Biochemist: The target is the bacterial very short patch repair endonuclease, with this sequence: MRTDPMRSALMSKVRGKDTQPELIVRRKLHELGGRFRLHRRDLPGSPDIVMPSRNVALFVHGCFWHRHENCKMASMPKTRQDFWREKFDANMARDQRNMTDLERLGWRVEVIWECETRKREALSGRLKHLLTNSSKS

The starting design is a 65-residue minibinder: SIEEFLELLDDEDLPEDEQFIREAAKDQAEEYEKKGMGLDGMISAYNNFEQMKKEYRKMKKEAEQ

Structure prediction before any mutation:
Amino acid sequence: MRTDPMRSALMSKVRGKDTQPELIVRRKLHELGGRFRLHRRDLPGSPDIVMPSRNVALFVHGCFWHRHENCKMASMPKTRQDFWREKFDANMARDQRNMTDLERLGWRVEVIWECETRKREALSGRLKHLLTNSSKS
Amino acid sequence: SIEEFLELLDDEDLPEDEQFIREAAKDQAEEYEKKGMGLDGMISAYNNFEQMKKEYRKMKKEAEQ
Repeated sequence: MRTDPMRSALMSKVRGKDTQPELIVRRKLHELGGRFRLHRRDLPGSPDIVMPSRNVALFVHGCFWHRHENCKMASMPKTRQDFWREKFDANMARDQRNMTDLERLGWRVEVIWECETRKREALSGRLKHLLTNSSKS
Repeated sequence: SIEEFLELLDDEDLPEDEQFIREAAKDQAEEYEKKGMGLDGMISAYNNFEQMKKEYRKMKKEAEQ
């Protein structure tokens, strides 16, 4: 089983670069010619991607962990629910604090959810908009 | 396939107190398959499986303080 070619092929598909939401977003931004910085640790929440010229702080959130509302990918575990609820509540509280703090510092906070990274055309359109418009004119 | 993915999770050597993590990931993968999510569902379930282990082990370590 450890050397099974079918198992190796599946592992490659689930662990590849195109499986990680943050990397998908970064790759698309690069393809669009965007200028951005990664993981600004001096900012609340260390946003995954920062576009300083647009004053945008971008978070890429897993739908399960950050509890994307009305989302197929935000499943709820059936066992150990006290453990999971405590973890989810902490994540959501931290997310809210980080977003509030960033907005107080003058940043426009944007969230791209894991499920949105699977819709490549819509993702591309949203990222193009972020790169060309920092606010509605 | 979903069957191959579930076997991949079963191959992970987990302590007894972490078996609920394997069960949660398998349930999640099956739920996503029923929702027609295909490979995207398995990718998500696998990413969550890895993060579940990381978060649980972190919490155990903190509780030992």

How does it sit on the target?

Structural biologist: Every structure and outcome here is a computed prediction, untested by experiment. The binder has three helices. The first lies along the target's M6, R7, L10 and M11. The second reaches the target loop around M73 and S75, as well as R80, F83 and W84. The third runs from the target's K13 and V14, past E114, to F64, W65 and F83.

Biochemist: What does the binder swap D40E do?

Structural biologist: The modelled interface stays about the same. Aspartate and glutamate both rest against the target's R118 from helix 3, so the longer side chain keeps the same charge and partner. The starting design remains the running best.

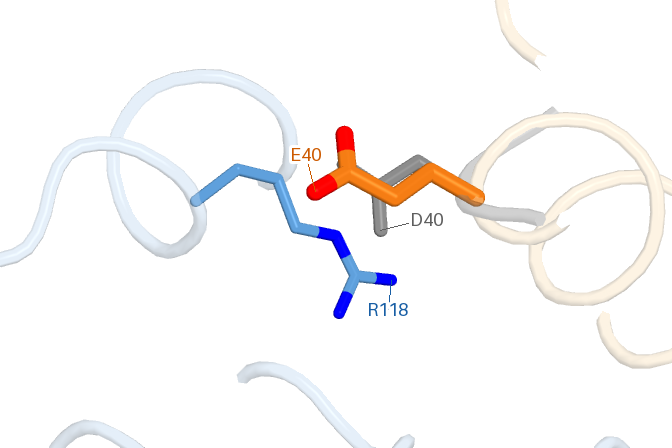
D40E beside the target's R118, with the old side chain gray, the new one orange and target residues blue. Throughout, dashed lines are the polar contacts of just the one model drawn; the text follows the consensus of the predictions, so the two can differ.

Biochemist: And N48D, further along that helix?

Structural biologist: Little changes, and N48 stays. Aspartate still meets the target's F64 but loses the hydrogen bond to W65, while binder D40 loses contact with target R118. Those losses appear tolerable here.

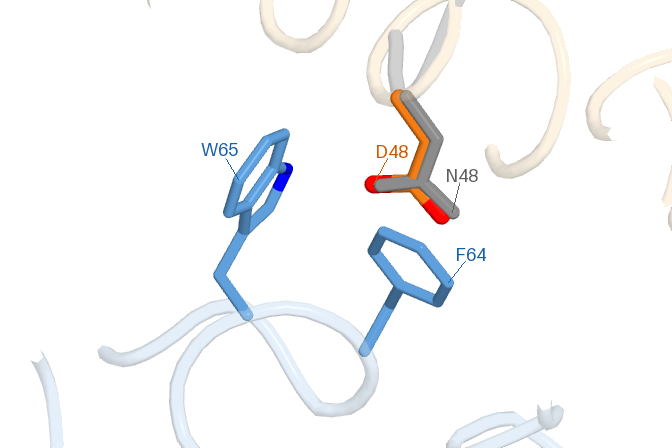
N48D with the target's F64 and W65.

Biochemist: What about D11S in helix 1?

Structural biologist: The modelled interface holds level, so the swap is set aside. D11 forms a salt bridge with the target's R7, whereas serine finds no lasting partner. Elsewhere, binder N47 gains a hydrogen bond to target Q20. The bridge may be worth little, or its loss may be offset.

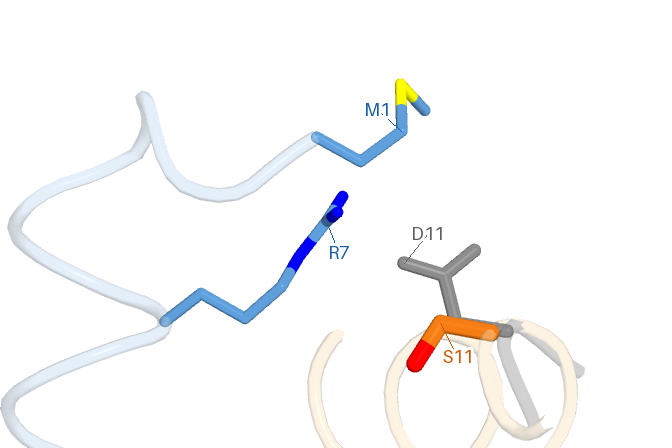
D11S with the target's M1 and R7.

Biochemist: How do M37K and N47D fare together?

Structural biologist: This mutant comes out about even, and neither swap is kept. M37, in a binder loop, lies against the target's K72 and M73, while lysine only grazes M73. In helix 3, N47 hydrogen-bonds to the backbone of target T19. Aspartate, which lacks the amide donor, merely brushes target Q20. The contacts don't explain why this costs so little.

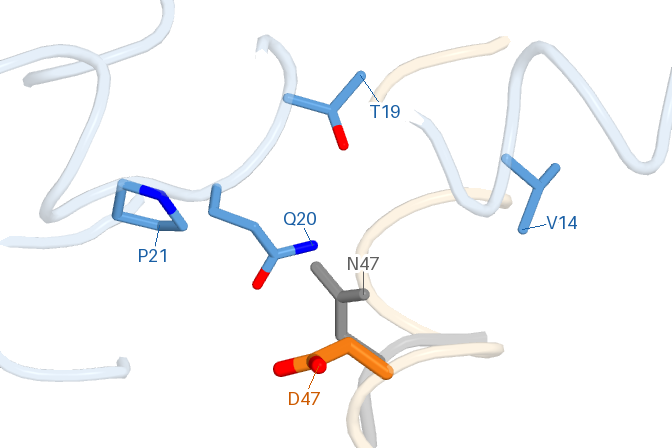
N47D among the target's V14, T19, Q20 and P21.

Biochemist: What happens with M59H?

Structural biologist: The modelled interface improves, and this mutant becomes the running best. Both side chains touch the target's F83 from late in helix 3, and a flat ring may suit that aromatic partner better than a flexible methionine. Binder N47 also gains the hydrogen bond to target Q20, though that appears with D11S too, without a net benefit.

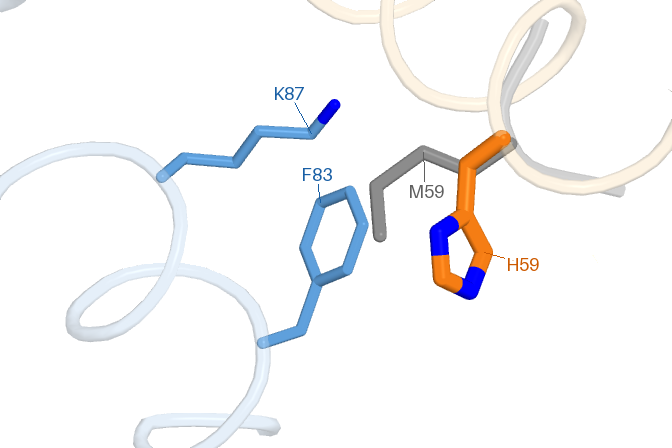
M59H beside the target's F83 and K87.

Biochemist: With H59 in place, what does S44Y do?

Structural biologist: It makes the modelled interface deteriorate, so S44 stays. This helix 3 serine hydrogen-bonds to the target's E114. Tyrosine gives up that bond and spreads against target M73, E114 and R118. Binder D40 gains a salt bridge to R118, and binder N47 a hydrogen bond to the backbone of target T19, yet these don't compensate. I infer that the site prefers a small hydrogen-bond donor.

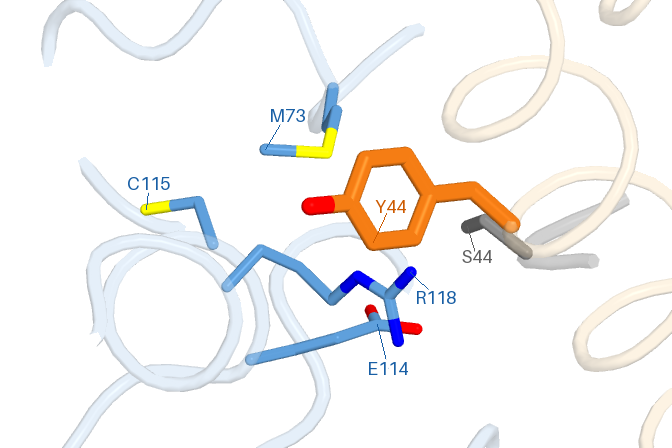
S44Y with the target's M73, E114, C115 and R118.

Biochemist: And E7D?

Structural biologist: There is no appreciable change, and E7 is retained. Either acid only skims the target's R7 from helix 1, which suggests a peripheral position.

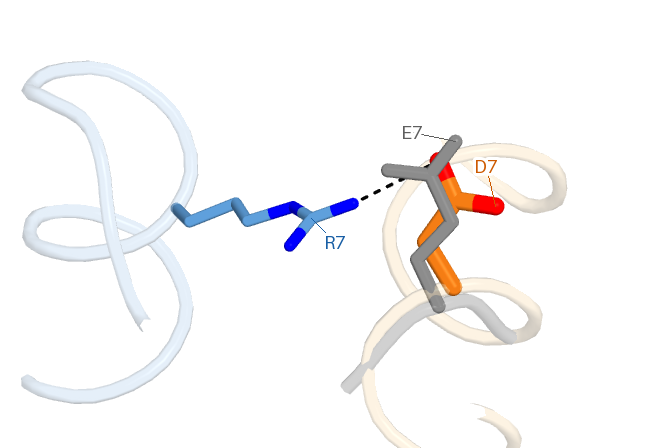
E7D near the target's R7.

Biochemist: How does Q51N turn out?

Structural biologist: The modelled interface deteriorates, and the swap is dropped. Both amides contact the target's W65 from helix 3, so the contacts alone don't explain it. Asparagine is one methylene shorter and may cover the tryptophan ring less well.

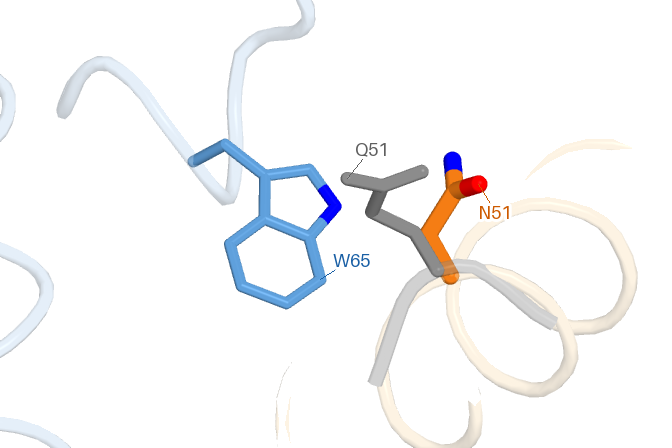
Q51N beside the target's W65.

Biochemist: What about E4R together with S44D?

Structural biologist: With this pair the modelled interface deteriorates, so neither goes forward. In the running best, binder E4 touches target R7 and sits near the like-charged target D4. Arginine makes a salt bridge with D4 and meets target M6, which looks favorable. At binder position 44, however, aspartate touches target M73 and replaces the hydrogen bond to E114 with a close approach of negative charges.

Binder I43 gains contact with target K13, but binder L8 and D40 lose target M11 and R118 respectively, and binder K35 loses its hydrogen bond to the backbone of target K72. Repulsion from E114 is a plausible cause, though the two swaps can't be separated.

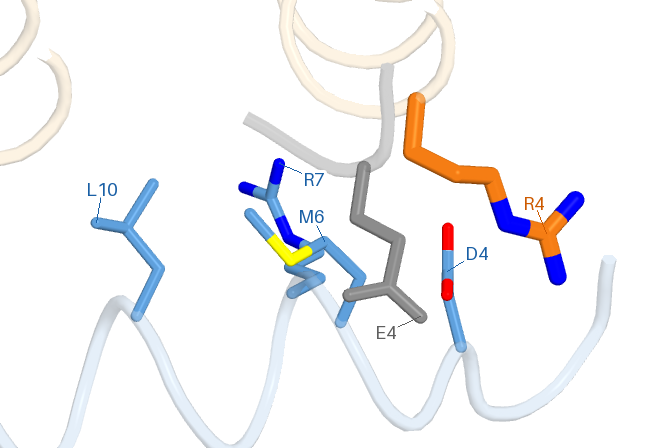
E4R with the target's D4, M6, R7 and L10.

Biochemist: And D27N with L39F?

Structural biologist: The modelled interface is essentially unchanged, and the running best stands. D27 in helix 2 has only a glancing contact with the target's K78, and asparagine has no steady partner. In helix 3, L39 meets target K13, while phenylalanine also reaches L10 and V14. The wider hydrophobic contact brings no net gain in this pairing.

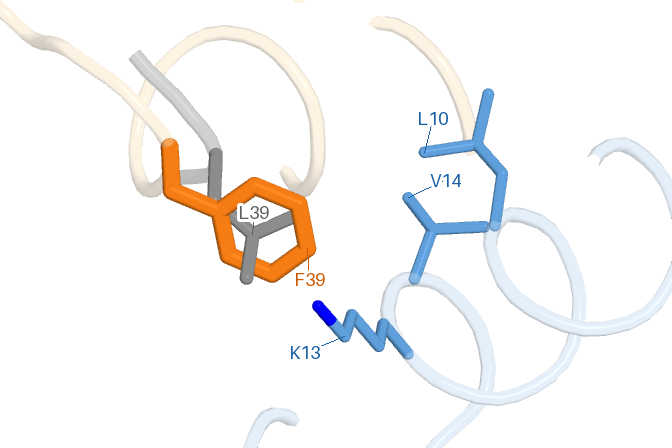
L39F against the target's L10, K13 and V14.

Biochemist: What does M52A do?

Structural biologist: Here the modelled interface improves, and A52 joins H59 in the running best. From helix 3, methionine presses against the target's aromatic F64, W65 and W84. Alanine keeps W65 and W84 but no longer reaches F64. Methionine may crowd this cluster, whereas a methyl group could let the helix settle against it. Alanine also favors helices and has no flexible side chain to immobilize.

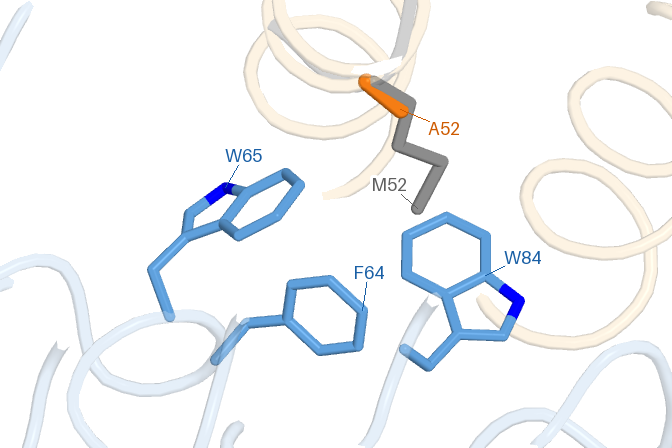
M52A with the target's F64, W65 and W84.

Biochemist: On that background, how is Q51R?

Structural biologist: About equal, so Q51 stays. Glutamine now both rests against the target's W65 and hydrogen-bonds to it. Arginine keeps the contact without the bond. Taken with Q51N, that suggests reach matters more here than the amide group.

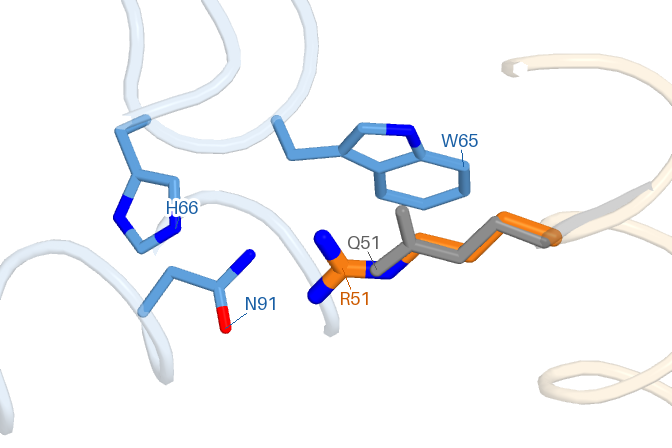
Q51R with the target's W65, H66 and N91.

Biochemist: What does D11S do in this running best?

Structural biologist: Again the modelled interface holds steady, and D11 is retained. This time serine hydrogen-bonds to the target's R7 in place of the salt bridge. The charge seems dispensable in both backgrounds.

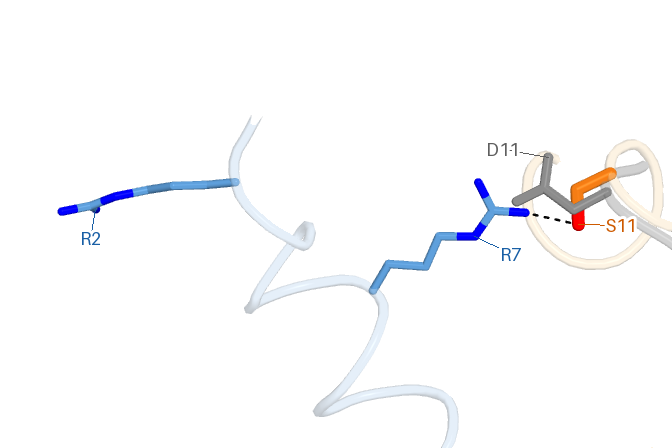
D11S with the target's R2 and R7.

Biochemist: How about E4H with M37F?

Structural biologist: The modelled interface improves, and both swaps enter the running best. The partners stay the same: histidine meets the target's M6, as E4 does in this background, and phenylalanine takes over methionine's contacts with target K72 and M73. Rings often fit well against methionine, and removing the glutamate may ease repulsion from target D4. Neither swap appears alone, so the credit belongs to the pair.

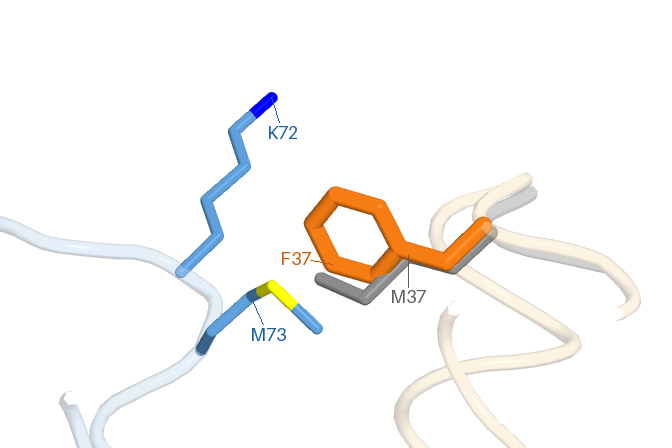
M37F beside the target's K72 and M73.

Biochemist: What happens with F20L in helix 2?

Structural biologist: The modelled interface deteriorates sharply, and F20 stays. Phenylalanine nestles among the target's R80, F83 and W84, while leucine reaches only F83. Although binder H4 gains contact with target R7, binder D11 and K35 stop resting against target R7 and K72 respectively, and binder N48 loses its hydrogen bond to target W65. The ring probably serves as an anchor that positions the rest of the binder, a job leucine's hydrophobicity alone doesn't seem to do.

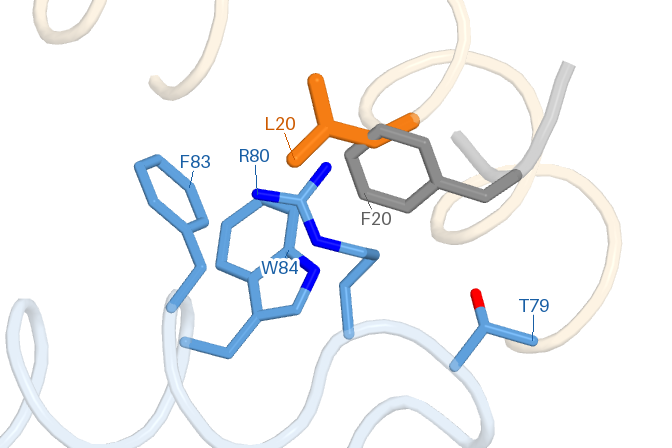
F20L with the target's T79, R80, F83 and W84.

Biochemist: And Y32F, on the same helix?

Structural biologist: It makes little difference, so Y32 remains. Tyrosine lies against the target's M73 and S75 and hydrogen-bonds to the M73 backbone. Phenylalanine keeps only the contact with M73, and binder D11 no longer leans on target R7. The ring appears sufficient without its hydroxyl.

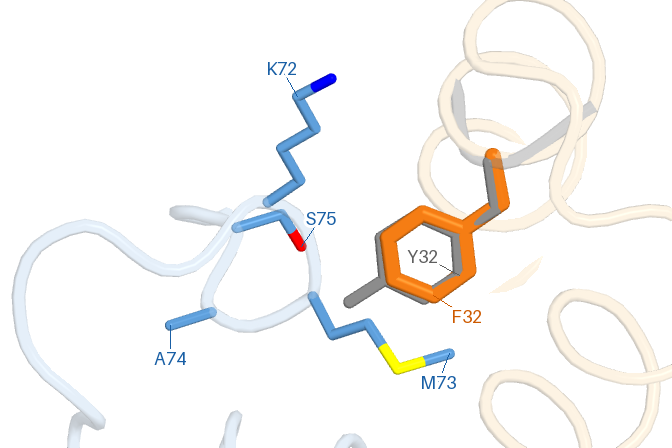
Y32F along the target's K72, M73, A74 and S75.

Biochemist: What does H59F do?

Structural biologist: The modelled interface is comparable, and H59 is kept. Phenylalanine retains histidine's contact with the target's F83 and adds E86, while binder E55 also comes against F83. Similar results for the two rings fit the idea that a flat face is what suits this position.

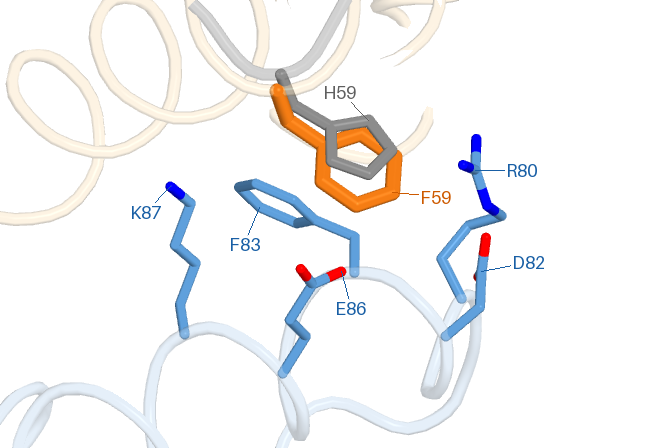
H59F with the target's R80, D82, F83, E86 and K87.

Biochemist: Which design is best overall?

Structural biologist: The one carrying E4H, M37F, M52A and M59H. Its modelled interface improves greatly on the starting design's and is predicted with confidence. Its sequence is: SIEHFLELLDDEDLPEDEQFIREAAKDQAEEYEKKGFGLDGMISAYNNFEQAKKEYRKHKKEAEQ

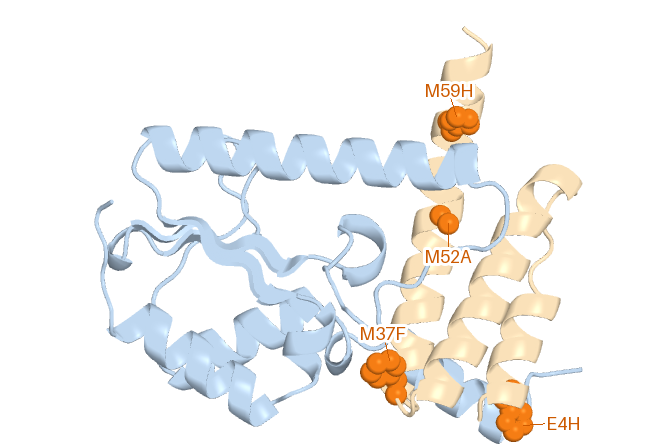
The whole final complex, with the target pale blue, the binder pale orange and the side chains that differ from the start as orange spheres.

Biochemist: So what does this target want from a binder?

Structural biologist: The predictions favor a close fit to the target's aromatic W65, F83 and W84. On the binder, that means phenylalanine at 20, a small alanine at 52, a ring such as histidine or phenylalanine at 59, and a long side chain such as glutamine or arginine at 51. They also favor serine at 44, facing target E114, and, as a pair, histidine at 4 and phenylalanine at 37, against target M6 and M73 respectively.

Binder positions 7, 11, 27, 32, 39, 40, 47 and 48 tolerate the swaps tried, even where a hydrogen bond or salt bridge disappears. The predictions argue against trading the ring at 20 for leucine, shortening 51, or putting bulk at 44, and probably against a negative charge there too. Overall, they favor side chains of the right size and shape over simply touching more of the target.